# Refining a minibinder against the ATP synthase epsilon chain

The target was the epsilon chain of ATP synthase from Aliarcobacter butzleri, and the binder was a helical protein of 86 residues.

Target sequence: MDTIKLSIVTPNGEIFNDDVKTVTLPGKEGEFGVLPGHSSLVSSLTVGVIVIEKVDSTEAVAINWGHVKVDEKSVDVLADGAIALTAGKDSEIAKNIEAAKELVNSVKDSNISVAAVEAKINSFA

Starting binder: GLSDKQKANLAYYIRQQLIFIQELEEEIEELRREGGDEDEEEEEEELLDQMQDKAVKYFKKYPDVLEALLPPEEVEVLRRIARARQ

Modelled complex:
């Protein structure tokens, strides 16, 4: 099975580091997906939700904005702020959903619908 | 003050930013050498500017932390970027 290494890092720590099947990223021109073997690029990311498909699970991370570097074997995300919506213990998930909404609502200069991003965040509750 | 864990996290984040900056610089040089699309070159230069501003912001706020935890070569890169952007 082909996988790609995904890393999501903020100034406050690493949010995600694992092999994944695919990842969907909130790019400036819309969401885009990365599969193993994707061509190289460096790009900006907008406020939104990174959707992570693993072998047996789906995970999600909300971000306010950041940058991504993609090559054939890795995806490296550097986000200014990020909240894992599904990772960790169940006792923390509800708290993280609320923190993610606060993070997303703090973004003022995006052409992205905050309501749509909040709805996506809520779908992981 | 930052804890030891917070310092390590910041240092790691900045090291990754420097890797991104190097990749962007190489891409821009390739575009210039090939006489490529001026709009693409300008877009890449704006992205580089964003990343350099971020790195300098953290270097100005936490210079002692980054000087202690980053390899000397990477600290010198940060110093050069900061000087160029004064």

The site lay mostly on the target's strands, including V9, V42 to S44, H67 to K69 and L78, with loop residues such as P11 and W65 alongside. The binder met it with helices 1 and 2. All structures and binding effects were computed, and none was measured. Each step mutated the best binder so far, called the parent sequence.

## Step 1: L10M, Y12N, E23F, E43Q

The predicted verdict on these four mutations was neutral for binding. On helix 1, F23 kept the contact with target K69 and reached V42, while M10 formed a backbone hydrogen bond with target P11. Binder N12 largely gave up the tyrosine's contact with target V9, and Q43, like the glutamate, had no steady partner. Gains and losses may have cancelled, and the parent sequence stayed.

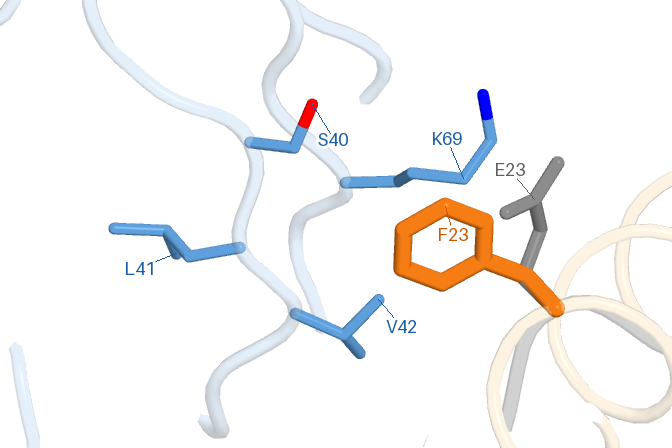
E23F beside target V42 and K69, with the old side chain gray, the new one orange and target residues blue. Only one of the repeated predictions is pictured each time, with dashes for its possible hydrogen bonds; some don't hold up in repeat predictions, and the text doesn't count them.

## Step 2: L47Y

Bearing L47Y, the binder was predicted to bind much less strongly. The helix 2 leucine had rested against target V42, S43, S44 and H67. Tyrosine hydrogen bonded to H67 and the serines' backbone but left V42. Binder L24 also lost V42, and binder Q50 lost its bond to H67, suggesting that the bulky ring displaced its neighbors.

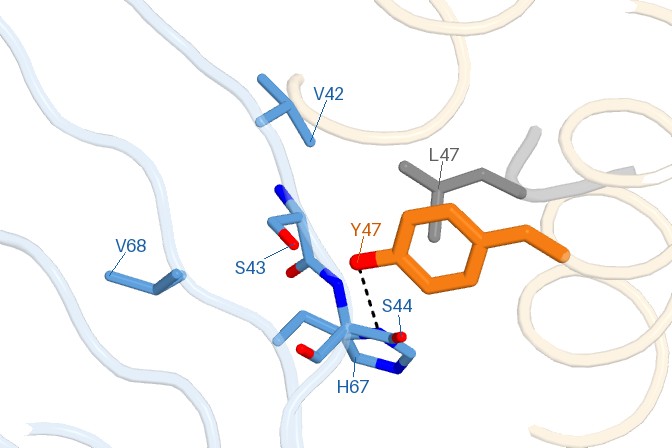
L47Y with target V42, S43, S44 and H67.

## Step 3: L47V

L47V made predicted binding stronger and was carried forward. Valine kept target V42, S43 and H67, releasing only S44. Binder F20 traded target D76 for V42, and binder E46 and K54 formed salt bridges with target K28 and D80. The smaller side chain probably let helix 2 settle more comfortably.

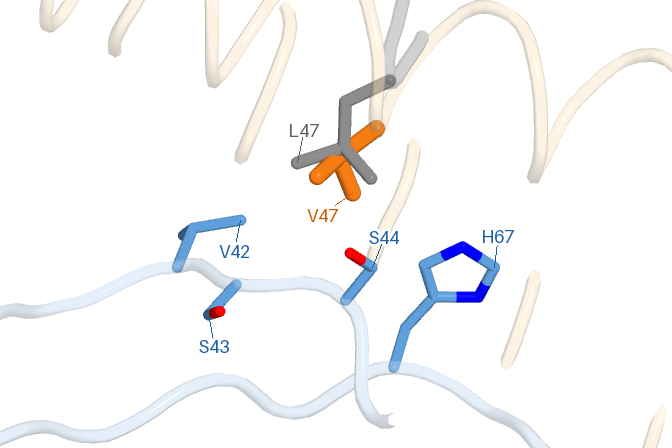
L47V with target V42, S43, S44 and H67.

## Step 4: A82V

With A82V, predicted binding was about as strong as that of the parent sequence, which was retained. Neither residue at this helix 4 position had a steady target contact, so little was at stake.

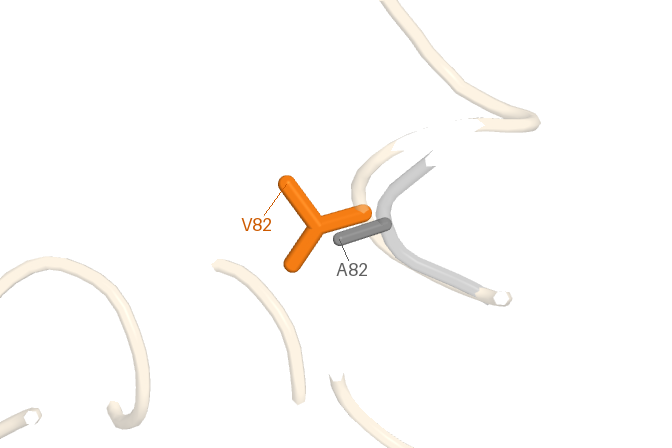
A82V, with no target residue near enough to be drawn.

## Step 5: E27A, Q50R, A68K, A84E

This variant was expected to bind far more weakly than the parent sequence. E27A removed a salt bridge to target K69. Q50R lost the hydrogen bond to target H67 and most of the contact with W65. Binder positions 68 and 84 stayed off the interface, making the first two mutations the likelier causes, though neither was isolated.

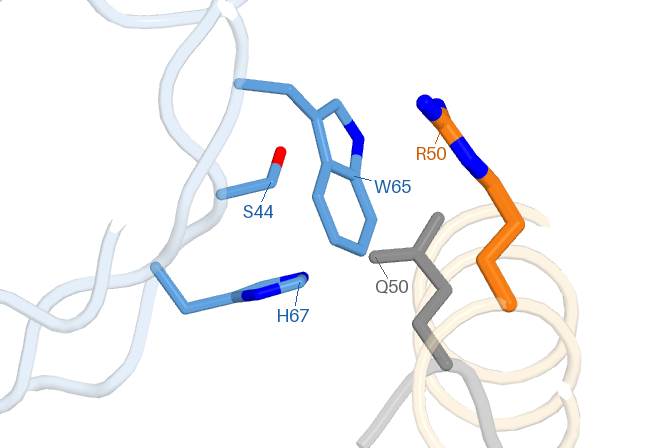
Q50R with target S44, W65 and H67.

## Step 6: N9D

N9D was judged neutral for predicted binding and was not kept. Aspartate still lay against target N12 and G13 but lacked the asparagine's hydrogen bond to the N12 backbone. That bond apparently contributed little.

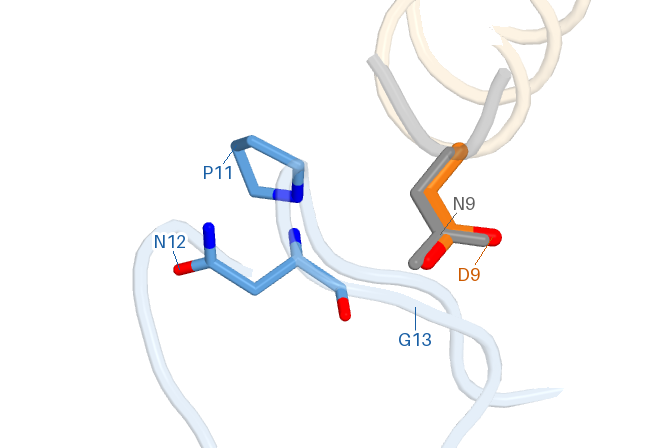
N9D with target P11, N12 and G13.

## Step 7: Y12L, F20W, E46Y, M51E

Bearing these mutations, the binder had roughly unchanged predicted strength, and the parent sequence stayed. Binder W20 covered target H67 to K69 and L78 as phenylalanine had, exchanging V42 for D76. Binder E51 added a hydrogen bond to target H67, whereas L12 lost target V9 and Y46 lost the salt bridge to target K28. A larger aromatic at position 20 seemed acceptable, at least in this company.

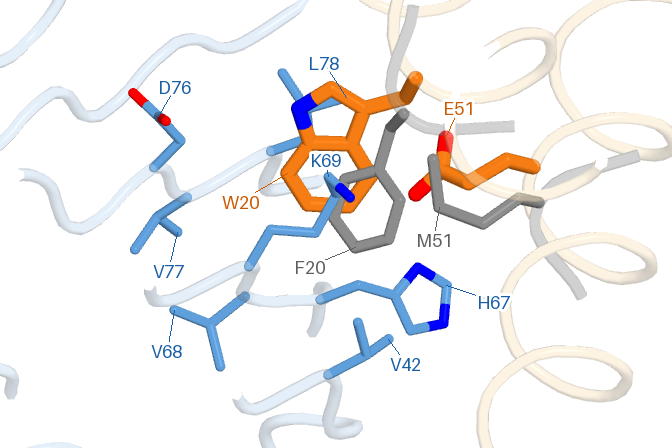
F20W and M51E with target V42, H67, K69, D76 and L78.

## Step 8: Y12K, Y13V, E23R, K54R

Together these made predicted binding far weaker, and the model could not place the binder reliably. In the parent sequence, binder Y13 had spanned target V9, T10, P11 and L78, a patch that valine was probably too small to cover. However, Y12 had also touched target V9, E23 had met K69, and K54 had met W65 and D80, so the blame could not be assigned.

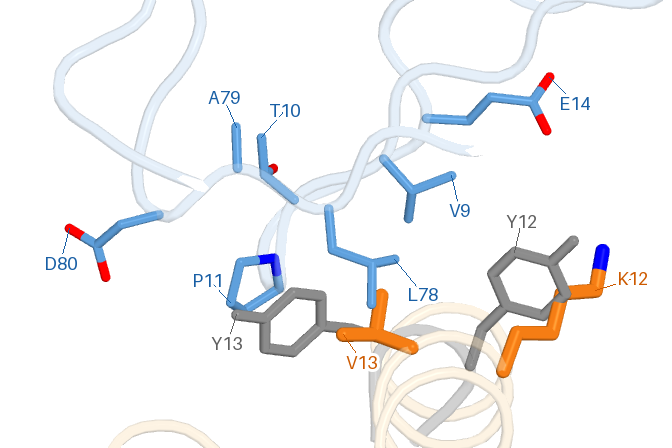
Y13V and Y12K with target V9, T10, P11 and L78.

## Step 9: Q16K

The Q16K binder was predicted to bind about as strongly as the parent sequence and was set aside. On helix 1, lysine kept the glutamine's contact with target L78 and extended to V9, without evident benefit.

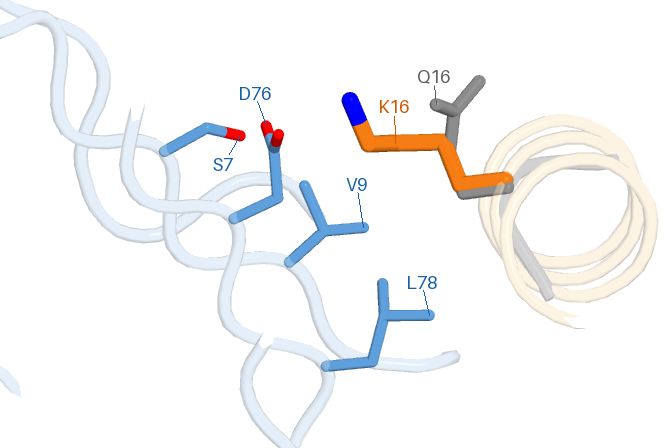
Q16K with target S7, V9, D76 and L78.

## Step 10: L10M, Y13D, V47F, Y58L

Far weaker binding was expected of this variant, for which no trustworthy binding pose emerged. Y13D put a charge where a ring had covered a largely nonpolar target patch, and Y58L removed another ring from target P11. V47F restored bulk where tyrosine had fared poorly. Any of these could have contributed, while L10M had already appeared in a neutral combination.

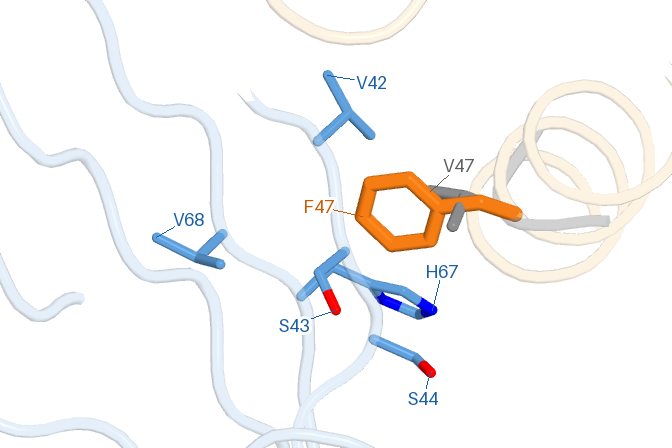
V47F, laid onto the earlier design's pose, with target V42, S43, S44 and H67.

## Step 11: E27D

The computed verdict on E27D was neutral, leaving the parent sequence in place. The shorter acid lost the salt bridge to target K69. That pairing therefore looked dispensable, which pointed suspicion in step 5 toward Q50R.

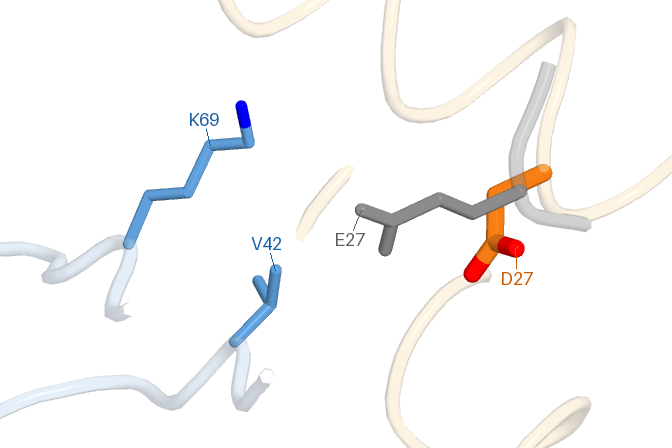
E27D with target V42 and K69.

## Step 12: L10S, Y13G, F20L, E46P

Carrying these mutations, the binder was predicted to bind much less strongly, and its position on the target was uncertain. The set removed the binder's rings at 13 and 20, which had both met target L78, along with E46's salt bridge to target K28. Glycine and proline also tend to destabilize helices, so the fold itself may have suffered.

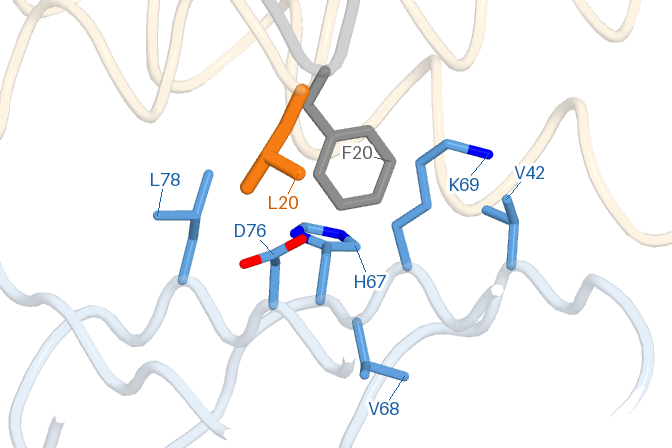
F20L, laid onto the earlier design's pose, with target V42, H67, K69 and L78.

## Step 13: Q50I

Q50I made predicted binding weaker. Isoleucine lay against target W65 and H67 but could not replace the glutamine's hydrogen bond to H67, and binder V47 lost target S43. This helix 2 position appeared to need a suitable polar partner for the target, beyond simple packing.

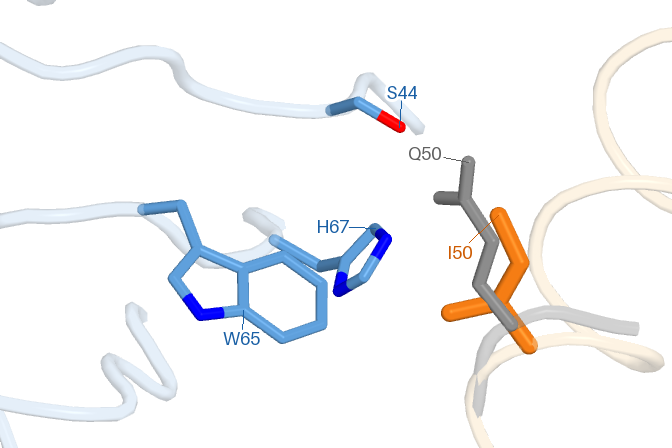
Q50I with target S44, W65 and H67.

## Step 14: N9D, F20I, L24T, Q50K

This binder was predicted to bind far more weakly than the parent sequence. Binder I20 retained only target K69 and L78, and T24 scarcely reached V42, thinning the hydrophobic contact. Binder K50 lost the hydrogen bond to target H67 and only grazed it and S44. Since N9D alone had been neutral, the other three were the likelier causes.

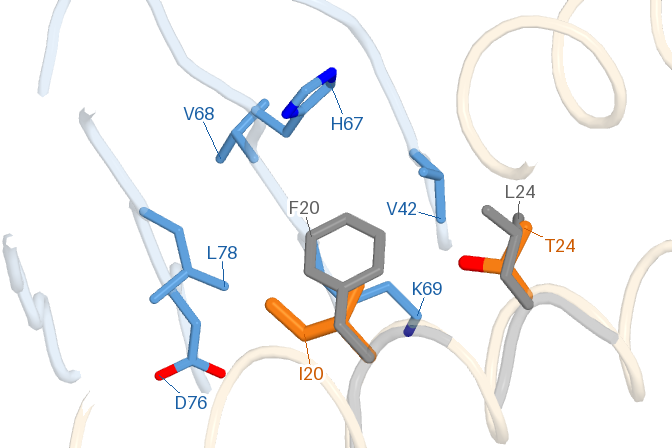
F20I and L24T with target V42, H67, K69 and L78.

## Step 15: N9W

The N9W variant was expected to show weaker binding than the parent sequence. Tryptophan added contacts with target V9 and E14 but lost the hydrogen bond to the N12 backbone. Because N9D had lost that bond harmlessly, bulk was the better explanation. The ring may have shifted the binder, whose V47 came away from target V42 and H67.

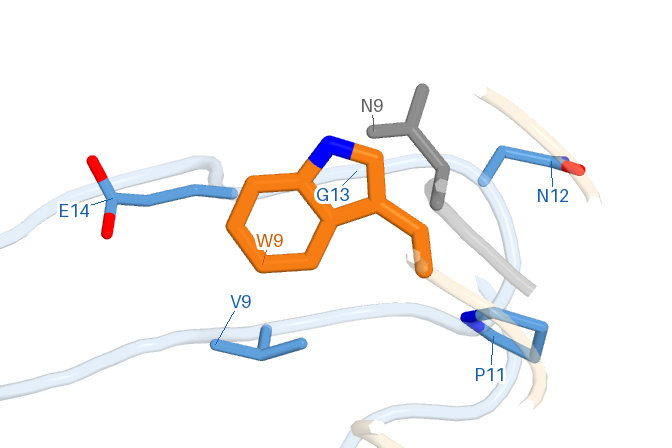
N9W with target V9, N12, G13 and E14.

## Step 16: Q17L, E43H, Q50E, K54N

The predicted verdict was stabilizing for binding, and all four mutations entered the parent sequence. Binder E50 left target W65 and H67 to form a salt bridge with K28 and a hydrogen bond with S44. Binder N54 stayed on W65 and took over hydrogen bonding to H67, while binder K57 replaced K54 as the partner of target D80.

On helix 1, L17 offered a nonpolar match for target L78, whereas H43 on helix 2 only brushed target E29 and S43. The rearranged polar network was a plausible source of the gain, but no mutation was tested alone.

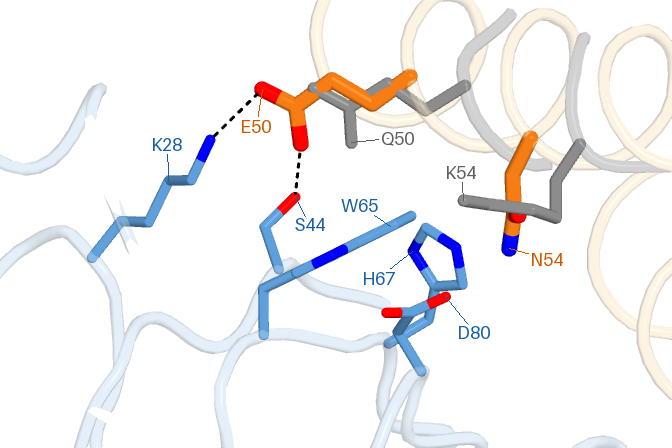
K54N and Q50E with target K28, S44, W65, H67 and D80.

## Step 17: L10I

With L10I, the binder's predicted strength was essentially unchanged, and leucine stayed. The backbone hydrogen bond to target P11 gave way to a faint contact, apparently at little cost.

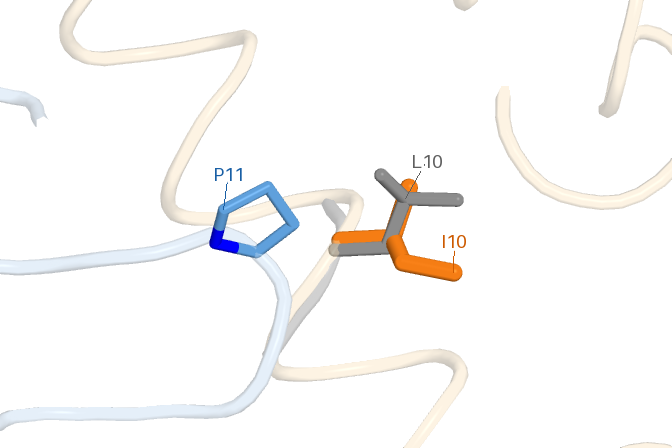
L10I with target P11.

## Step 18: Q16H

Q16H made no real difference to predicted binding and was not adopted. Histidine leaned on target L78 as glutamine and lysine had, suggesting a tolerant position.

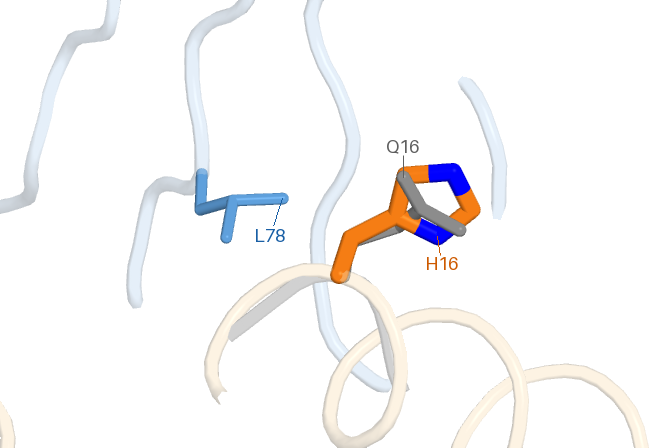
Q16H with target L78.

## Step 19: F20M, D49G, M51Q, K57R

This binder was predicted to bind more weakly than the parent sequence. Binder M20 lost target H67 and K69, Q51 lost V42, and R57 exchanged the salt bridge to D80 for contact with W65. G49 had no steady target contact but may have loosened helix 2. Their separate effects remained unknown.

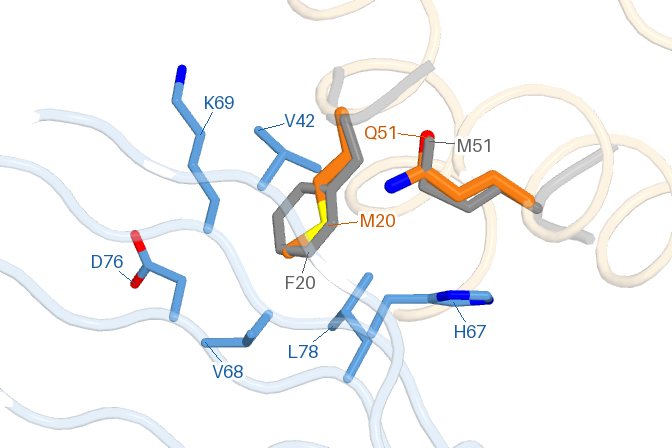
F20M and M51Q with target V42, H67, K69 and L78.

## What this target wants from a binder

The best design came from step 16 and carried Q17L, E43H, L47V, Q50E and K54N. Its predicted binding was far better than that of the starting binder, with a confidently modelled interface.

Final binder: GLSDKQKANLAYYIRQLLIFIQELEEEIEELRREGGDEDEEEHEEEVLDEMQDNAVKYFKKYPDVLEALLPPEEVEVLRRIARARQ

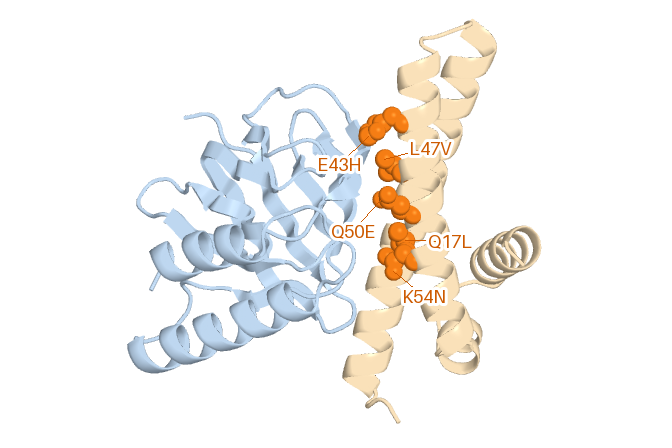
The final complex, with the target pale blue, the binder pale orange and side chains that differ from the start as orange spheres.

The predictions favored aromatic rings on helix 1, with binder Y13 over target V9 to P11 and L78, and F20 over H67 to K69 and L78. Every variant that removed either ring fared worse, although each carried other mutations too. Binder L17, L24 and M51 added nonpolar contact with target L78 and V42, and Y58 met P11 and D80.

On helix 2, the predictions favored a small valine at 47, the only improvement traced to a single mutation. They also favored a polar set in which binder E50 met target K28 and S44, N54 met W65 and H67, and K57 met D80. Binder positions 10, 16, 27 and 82 tolerated the single mutations tried.

The predictions argued against bulky rings at binder positions 9 and 47, against isoleucine at 50 and, less certainly, against a positive charge at 50, near target K28.